Student: How can a small protein grip a surface where greasy side chains lie among charged and polar ones? That is the problem at this site on ribosome-binding factor A from Pseudomonadota.

The target sequence is: MRSQRQLKVGEALRHALSGLFQRGDIPWPKGFVVPMITISEVTMSPDLRNATVYFLAMGGEGGDATQRVLSKIAGFFRHELAHAVKLRYVPNLVFEADTSLEYADNIERILSDPIVSKDLEMDENISLDPEEDI

The starting binder, a 93-residue helical miniprotein, is: SEKAARRKLRRLFRRLKRIKKKYMRRLQKGKITIDTLRKFLRALKKLYRKLEEFAAEYPDLAEPADALMKRVEIVMTHIEDNLEYKEEEEAAQ

In silico complex, binder last:
């Protein structure tokens, strides 16, 4: 059972981590194709010494590769969290890829069916919605 | 017809890919504005509504439409987090 303190700290860390990803100064390894990363949830251990950071990765080298990279540079995030949140102890971070997108990836296979792809080629010659001016 | 429905769903998927590509390109430039973020969010909300209507109209294709809606939600969440970050940054100055 999660305490109110665990829930409050978890959300504070999710918010702070989301901000760090927007800042754009993350020391990504050379050659890593950075996906779009969204922090979906942070759960705390009862002693508040460990945080499991659940994330969704769209694009790049995928969730598994991203999890490995984030684990390598977890110290950067922990260091930055020390400045971003007021906690007695900044927890160790464990990054876990959220696998919910695995079922969503079927859409590209469905739309890549030869019959569907043929129709798509015809539509590519048609002007798209003007909202794309943004 | 099933062919027409699949073509429509493919156009909606291509629309998402274009919006996401433009958004990611602007993020890489590093100076995306709050107004630009709101424009992307409005475009994605409209796309989400179109997908909801599509799923209701074509139940046989509801599963891939729902999967596409989930992808739209993830991009919208990323934009909303970015909006929140930038608004907090301005408030702190």
């Amino acid at each position: 059972m999660r305490s109110q303190r665990q829930l409050k700290v978890g959300e504070a860390l999710r918010h702070a981590l989301s901000g760090l990803f927007q800042r754009g100064d993350i020391p990504w390894p050379k050659g890593f194709v950075v996906p779009m990363i969204t922090i979906s949830e942070v759960t705390m251990s009862p002693d508040l010494r460990n945080a499991t950071v659940y994330f969704l990765a769209m694009g790049g080298e995928g969730g598994d590769a991203t999890q490995r990279v984030l684990s390598k540079i977890a110290g950067f995030f922990r260091h930055e969290l020390a400045h971003a949140v007021k906690l007695r102890y900044v927890p160790n971070l464990v990054f876990e890829a959220d696998t919910s997108l695995e079922y969503a990836d079927n859409i590209e296979r469905i739309l890549s069916d030869p019959i569907v792809s043929k129709d798509l080629e015809m539509d590519e010659n048609i002007s798209l919605d003007p909202e794309e001016d943004i | 017809s099933e062919k027409a429905a699949r073509r429509k769903l493919r156009r909606l998927f291509r629309r998402l890919k274009r919006i996401k590509k433009k958004y990611m390109r602007r993020l890489q430039k590093g100076k995306i504005t709050i107004d630009t973020l709101r424009k992307f969010l409005r475009a994605l909300k409209k796309l989400y509504r179109k997908l909801e209507e599509f799923a209701a109209e074509y139940p046989d294709l509801a599963e891939p439409a729902d999967a596409l809606m989930k992808r739209v939600e993830i991009v919208m969440t990323h934009i909303e987090d970015n909006l929140e970050y930038k608004e907090e940054e301005e408030a702190a100055q």

Tutor: It has to cover the nonpolar patches while leaving polar groups with partners or access to water. Here the binder's first and third helices face the target's helices and strands. All structures and changes in binding are computed, not measured. Each variant is made from the baseline, the best design so far, and compared with it.

Student: Is V75F predicted to hurt binding?

Tutor: Yes, badly. The binder's V75, on helix 3, rests against the target's M36 and M58. With phenylalanine there, no reliable complex emerges. The ring is just as nonpolar but much larger, so it probably does not fit.

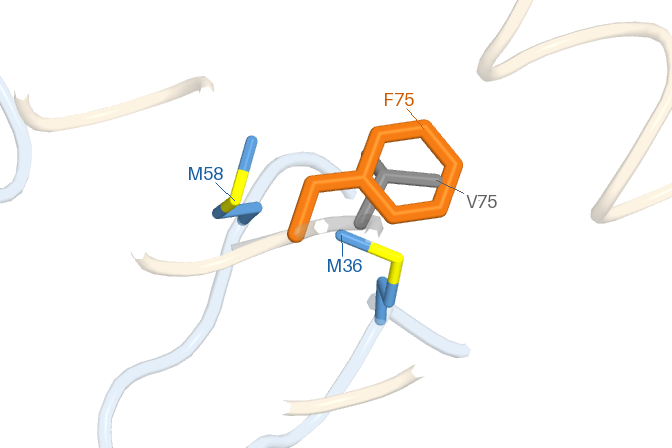
V75F beside target M36 and M58, with the old side chain gray, the new one orange and target residues blue. Only one of the repeated predictions is pictured each time, with dashes for its possible hydrogen bonds; a bond that most other predictions lack is treated as absent in the text.

Student: Is the R6P, R71E, H78L variant expected to weaken or strengthen the association?

Tutor: To weaken it greatly, leaving the binder's placement uncertain. In the baseline, binder R6, R71 and H78 touch target V116, M58 and M36, respectively. Proline can disrupt helix 1, glutamate reverses a charge, and leucine lacks histidine's hydrogen-bonding ring. Any of these could be responsible.

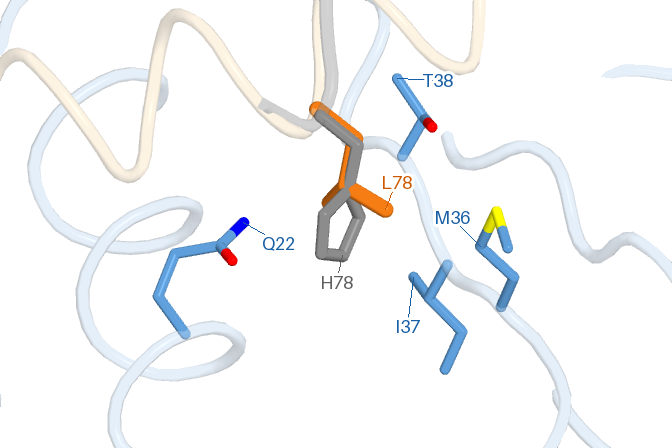
H78L with target Q22, M36, I37 and T38.

Student: Does R7Q with D81L raise, lower or preserve predicted binding?

Tutor: It lowers it sharply, and no dependable pose is found. Binder R7 only grazes target D119, but binder D81, on helix 3, forms a salt bridge with target R14 and touches S18. Leucine cannot pair with that charge, which makes D81L the likelier cause.

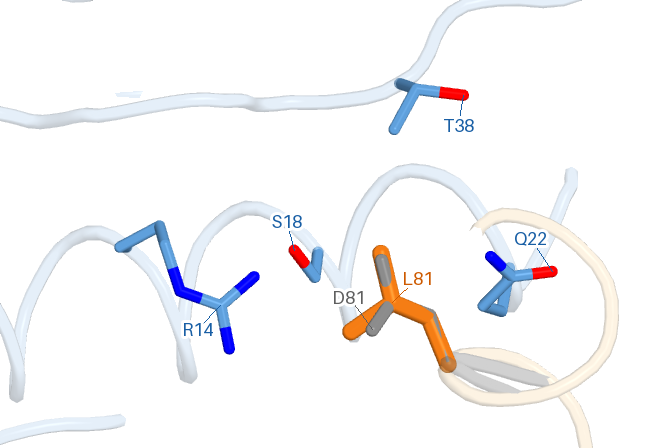
D81L, laid onto the earlier design's pose, with target R14, S18, Q22 and T38.

Student: Where do the predictions sort Y23L with A67F: stronger binder, weaker binder or no change?

Tutor: Weaker binder. Binder Y23, on helix 1, lies against target M36, while binder A67, on helix 3, has no lasting contact. The variant's pose is too uncertain to tell whether losing one ring or adding the other is to blame.

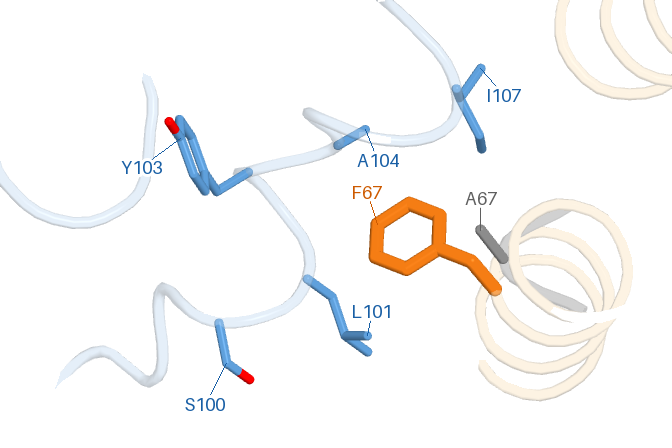
A67F near target L101, Y103, A104 and I107.

Student: Do R10N, F13R and R18N together hurt modelled binding?

Tutor: No, it is essentially unchanged. All three are on binder helix 1. N10 keeps target L111 and L120 but loses V116, and N18 lets go of L128. Binder R13 gives up phenylalanine's contact with target I107, keeps L111 and forms a salt bridge with E108. Gains and losses may cancel. The starting design remains the baseline.

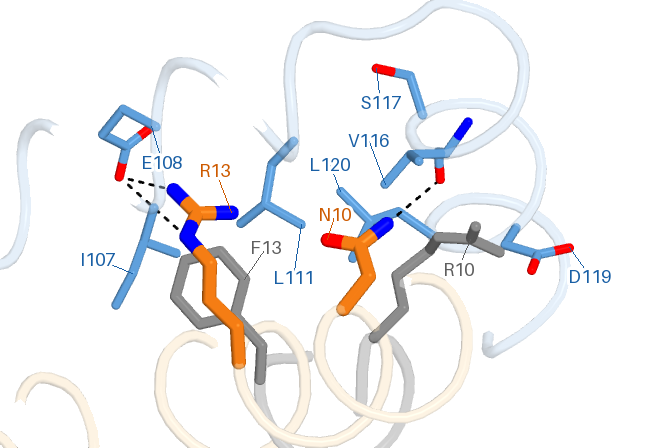
R10N and F13R with target I107, E108, L111, V116 and L120.

Student: Do K20L, K50D and A67R weaken or strengthen the predicted association?

Tutor: They strengthen it, giving a new baseline. On binder helix 1, K20 touches only target M58, whereas L20 reaches M36 too, and leucine suits these nonpolar methionines. Binder R67 reaches target Y103 and I107, which alanine does not. Position 50, on helix 2, stays out of contact, and binder P64 loses target I110. The added packing plausibly helps, but no single replacement can take the credit.

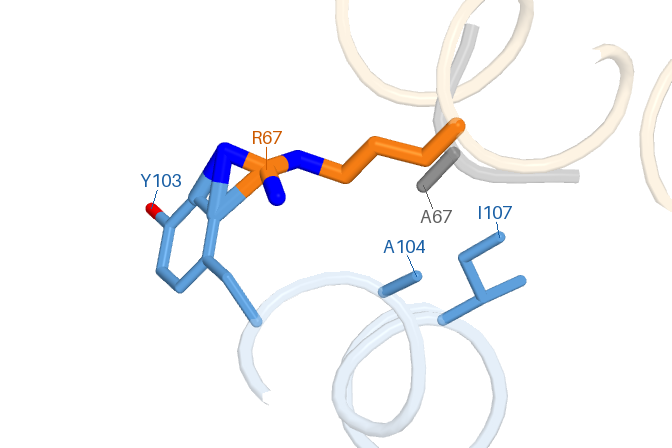
A67R with target Y103, A104 and I107.

Student: Is P64M expected to raise, lower or preserve binding?

Tutor: To preserve it. On binder helix 3, P64 just brushes target I107, while M64 settles against I110. Elsewhere, binder R14 and R18 gain salt bridges to target E124 and E131, and binder R14 leaves L120. These contacts bring no clear benefit, so proline stays.

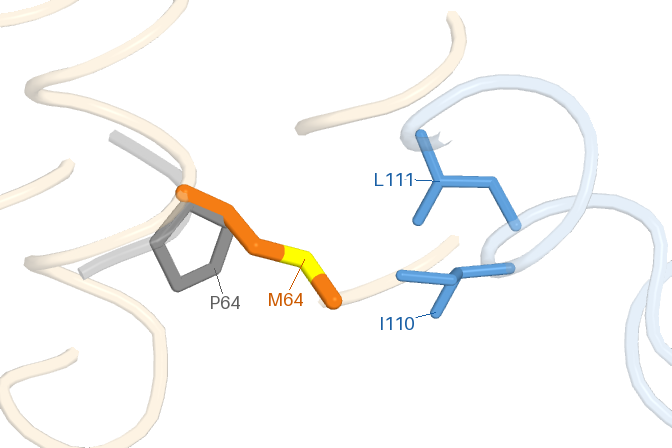
P64M with target I110 and L111.

Student: Which predicted bin takes R6E, I74L and D81S: stronger, weaker or unchanged?

Tutor: Much weaker, with no trustworthy pose. Binder R6 hardly meets target I110, but binder I74 nestles among target T38, L56, M58 and L101, where leucine's different branching might fit poorly. Serine at binder position 81 cannot keep the salt bridge to target R14. These effects cannot be separated.

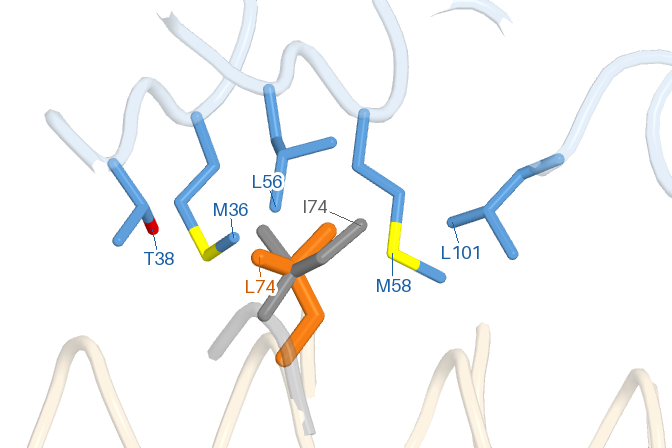
I74L among target M36, T38, L56, M58 and L101.

Student: Would K3Y, K17R and D81L hurt binding in the predictions?

Tutor: Yes, severely, and the complex becomes uncertain. Binder K3 and K17 have no steady partners in the baseline. Binder D81 has both its salt bridge to target R14 and a hydrogen bond to S18. Leucine can make neither, so suspicion again falls there.

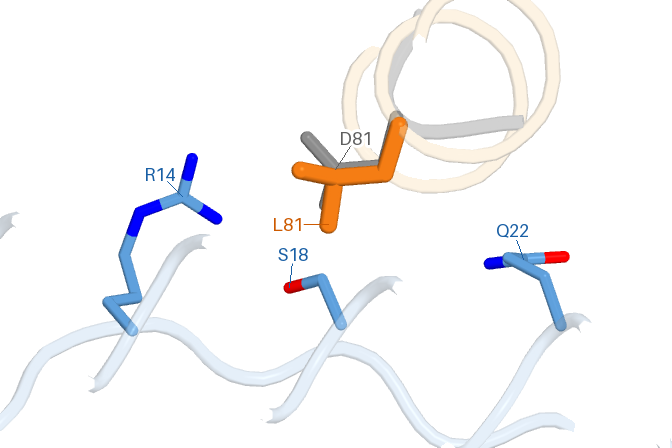
D81L, overlaid on the earlier design's pose, with target R14, S18 and Q22.

Student: Does H78V with E84K weaken or strengthen the computed association?

Tutor: It weakens it greatly, and no convincing arrangement is found. On binder helix 3, H78 touches target M36 and hydrogen-bonds to the backbone of I37, while E84 hydrogen-bonds to target H15. Valine's side chain cannot hydrogen-bond, and lysine swaps an acceptor for a positively charged donor. Either loss might matter.

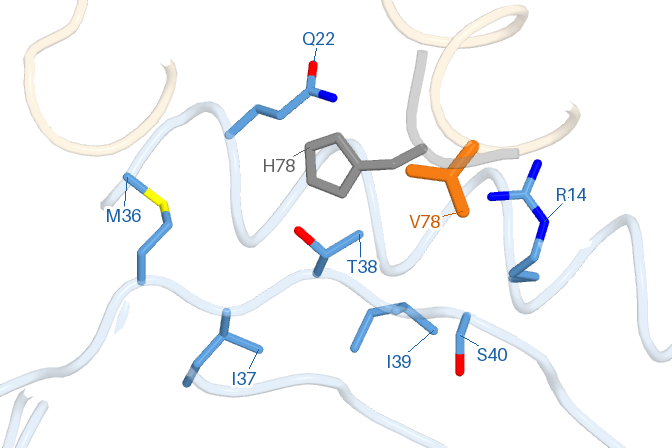
H78V with target Q22, M36, I37 and T38.

Student: On the present baseline, does V75F raise, lower or preserve predicted binding?

Tutor: It lowers it. This time a pose is available, and it shifts. Binder F75 keeps target M36 but loses M58, while binder T77 loses target T38 and binder F40 loses I134. That supports the inference that the ring is too bulky to sit where valine does.

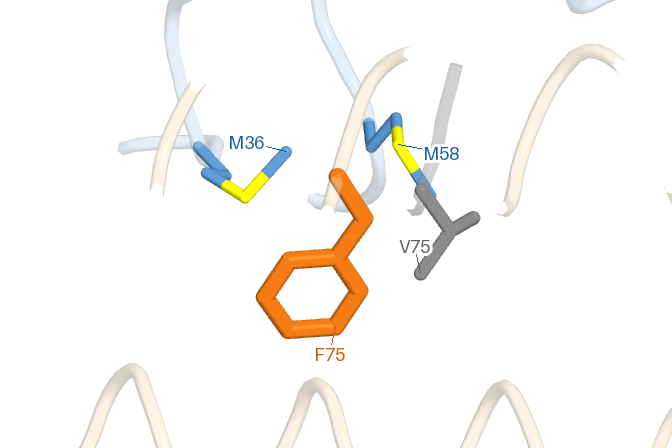
V75F with target M36 and M58.

Student: How is F13H with K17R expected to sort: stronger, weaker or unchanged?

Tutor: Stronger, and both are carried forward. Binder H13 keeps only target L111 from phenylalanine's contacts with I107, E108 and L111. One helical turn along, binder R17 forms a salt bridge with target E108, where lysine has no steady partner. Binder R26 also pairs with target D133. Better charge pairing may explain the gain, though neither replacement is isolated.

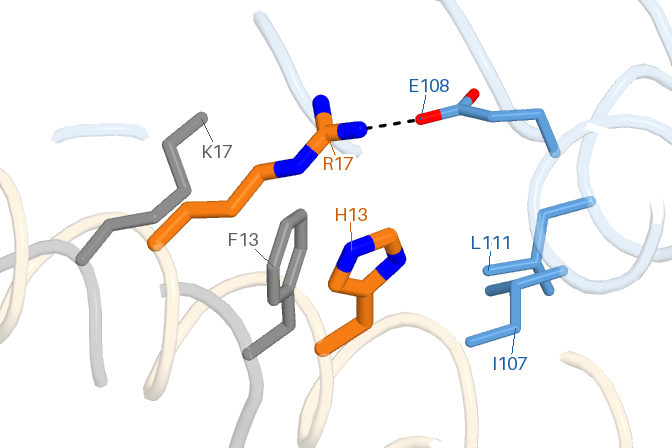
F13H and K17R with target I107, E108 and L111.

Student: Is R67W predicted to hurt binding?

Tutor: No, it helps greatly and becomes the baseline. Binder R67 touches just target I107. W67 spreads across target L101, A104, I107 and L111 and hydrogen-bonds to the backbone of L101. Tryptophan offers a broad nonpolar face plus an NH donor, which seems to suit this patch. The earlier phenylalanine lacks that donor, but it comes with Y23L, so the comparison is unclear.

Binder R10 also gains a hydrogen bond to the backbone of target I110. The improvement comes despite binder L68 losing target I107 and binder R17 and R26 losing their salt bridges.

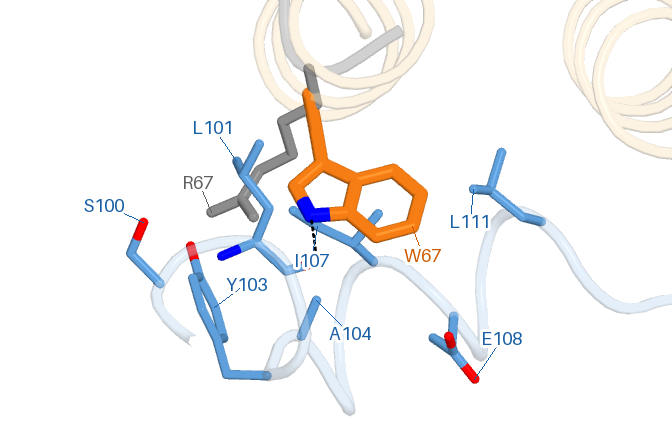
R67W with target L101, A104, I107 and L111.

Student: Should we expect L27Q, E57K and I74V to weaken or strengthen the association?

Tutor: To strengthen it, and all three join the baseline. On binder helix 1, L27 only skims target Q22, whereas the amide of Q27 hydrogen-bonds to it. Binder V74, branched near the backbone like isoleucine, keeps the contacts with target T38, L56 and M58, including a backbone hydrogen bond to T38. Binder H78 gains contact with T38 too, while position 57 stays away from the target. The new hydrogen bond is a plausible contributor, but credit is shared.

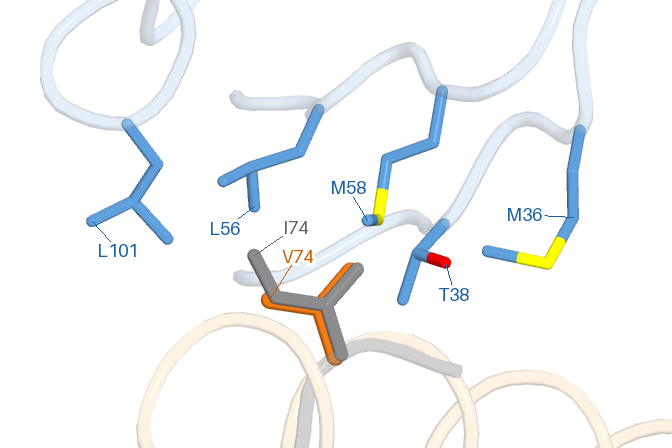
I74V with target M36, T38, L56, M58 and L101.

Student: Does F40Y raise, lower or preserve modelled binding?

Tutor: It preserves it. On binder helix 2, neither ring holds a steady contact, so the added hydroxyl has no evident target partner. Binder H78 loses packing against target I37 and T38 without a clear cost. Phenylalanine stays.

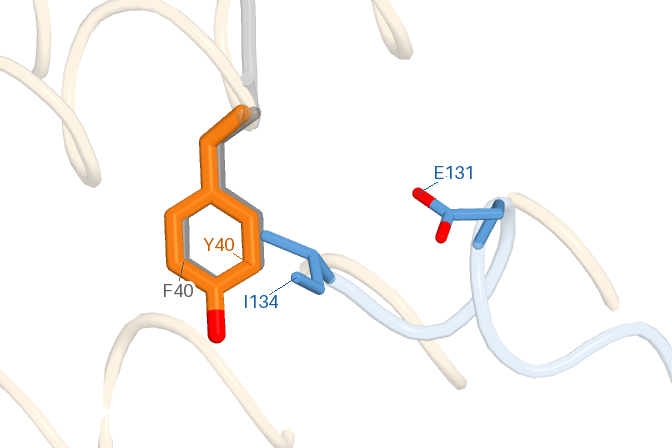
F40Y with target E131 and I134.

Student: Into which predicted bin does the binder's R14A fall: stronger, weaker or unchanged?

Tutor: Unchanged. Binder R14, on helix 1, lies against target L120 and hydrogen-bonds to its backbone, while alanine scarcely reaches it. That contact appears dispensable, but the baseline keeps arginine.

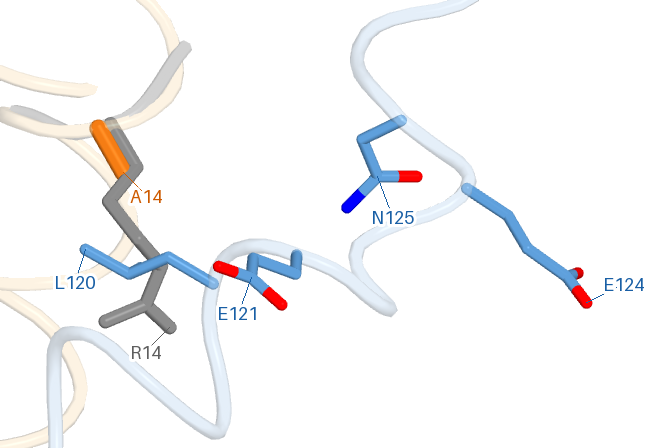
Binder R14A with target L120, E121, E124 and N125.

Student: Are D60V and P64M expected to hurt binding?

Tutor: No, it is about the same, so neither is kept. Binder position 60, in a loop, has no lasting target contact either way. Binder M64 adds target L111 to proline's I107 and I110. Binder R10 gains a hydrogen bond to the backbone of L111, while binder R14 loses packing with target L120. Again, methionine's extra reach brings no clear gain.

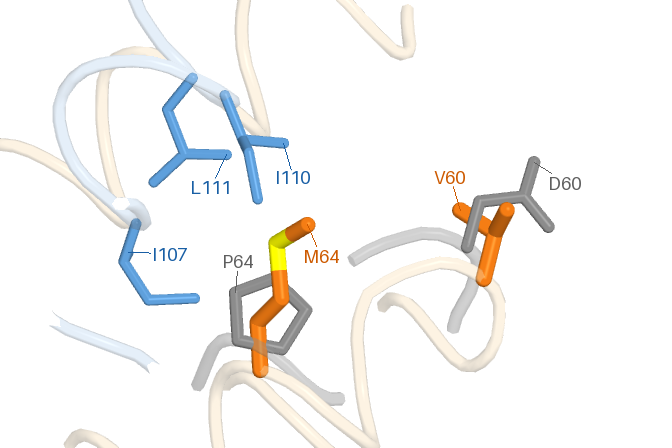
P64M and D60V with target I107, I110 and L111.

Student: Which design is best overall, and what does this target want?

Tutor: The best carries F13H, K17R, K20L, L27Q, K50D, E57K, A67W and I74V. It is predicted to bind far better than the starting design, with a confidently modelled interface.

Its sequence is: SEKAARRKLRRLHRRLRRILKKYMRRQQKGKITIDTLRKFLRALKKLYRDLEEFAAKYPDLAEPADWLMKRVEVVMTHIEDNLEYKEEEEAAQ

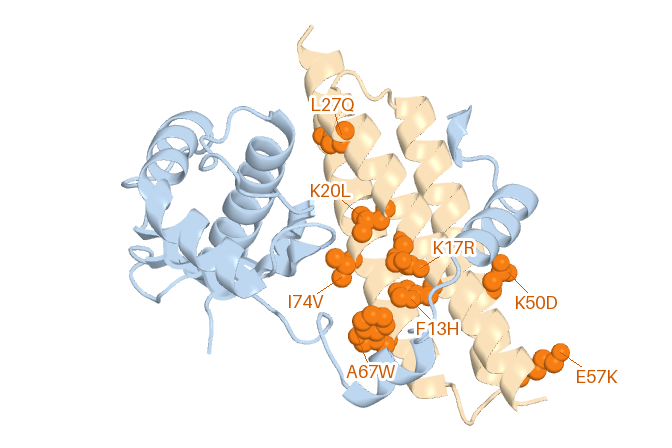
The whole final complex, with the target pale blue, the binder pale orange and side chains that differ from the start as orange spheres.

Tutor: The predictions favor an interface carried mainly by binder helix 3. The clearest preferences are tryptophan at 67, covering target L101, I107 and L111 while bonding to the backbone, and compact valine at 75, against target M36 and M58. Valine at 74 and leucine at 20 also suit the methionine-rich region, though that evidence comes from combined replacements.

At the polar edge, the predictions favor keeping binder H78 for the backbone of target I37, D81 for target R14 and S18, and E84 for target H15, with binder Q27 meeting target Q22. These too are inferred from combinations.

Avoid a bulky ring at binder position 75, and be wary of removing the charge at 81 or the hydrogen-bonding ring at 78. Binder positions 14, 40 and 64 tolerate the replacements tried, and extra contacts alone do not guarantee better predicted binding.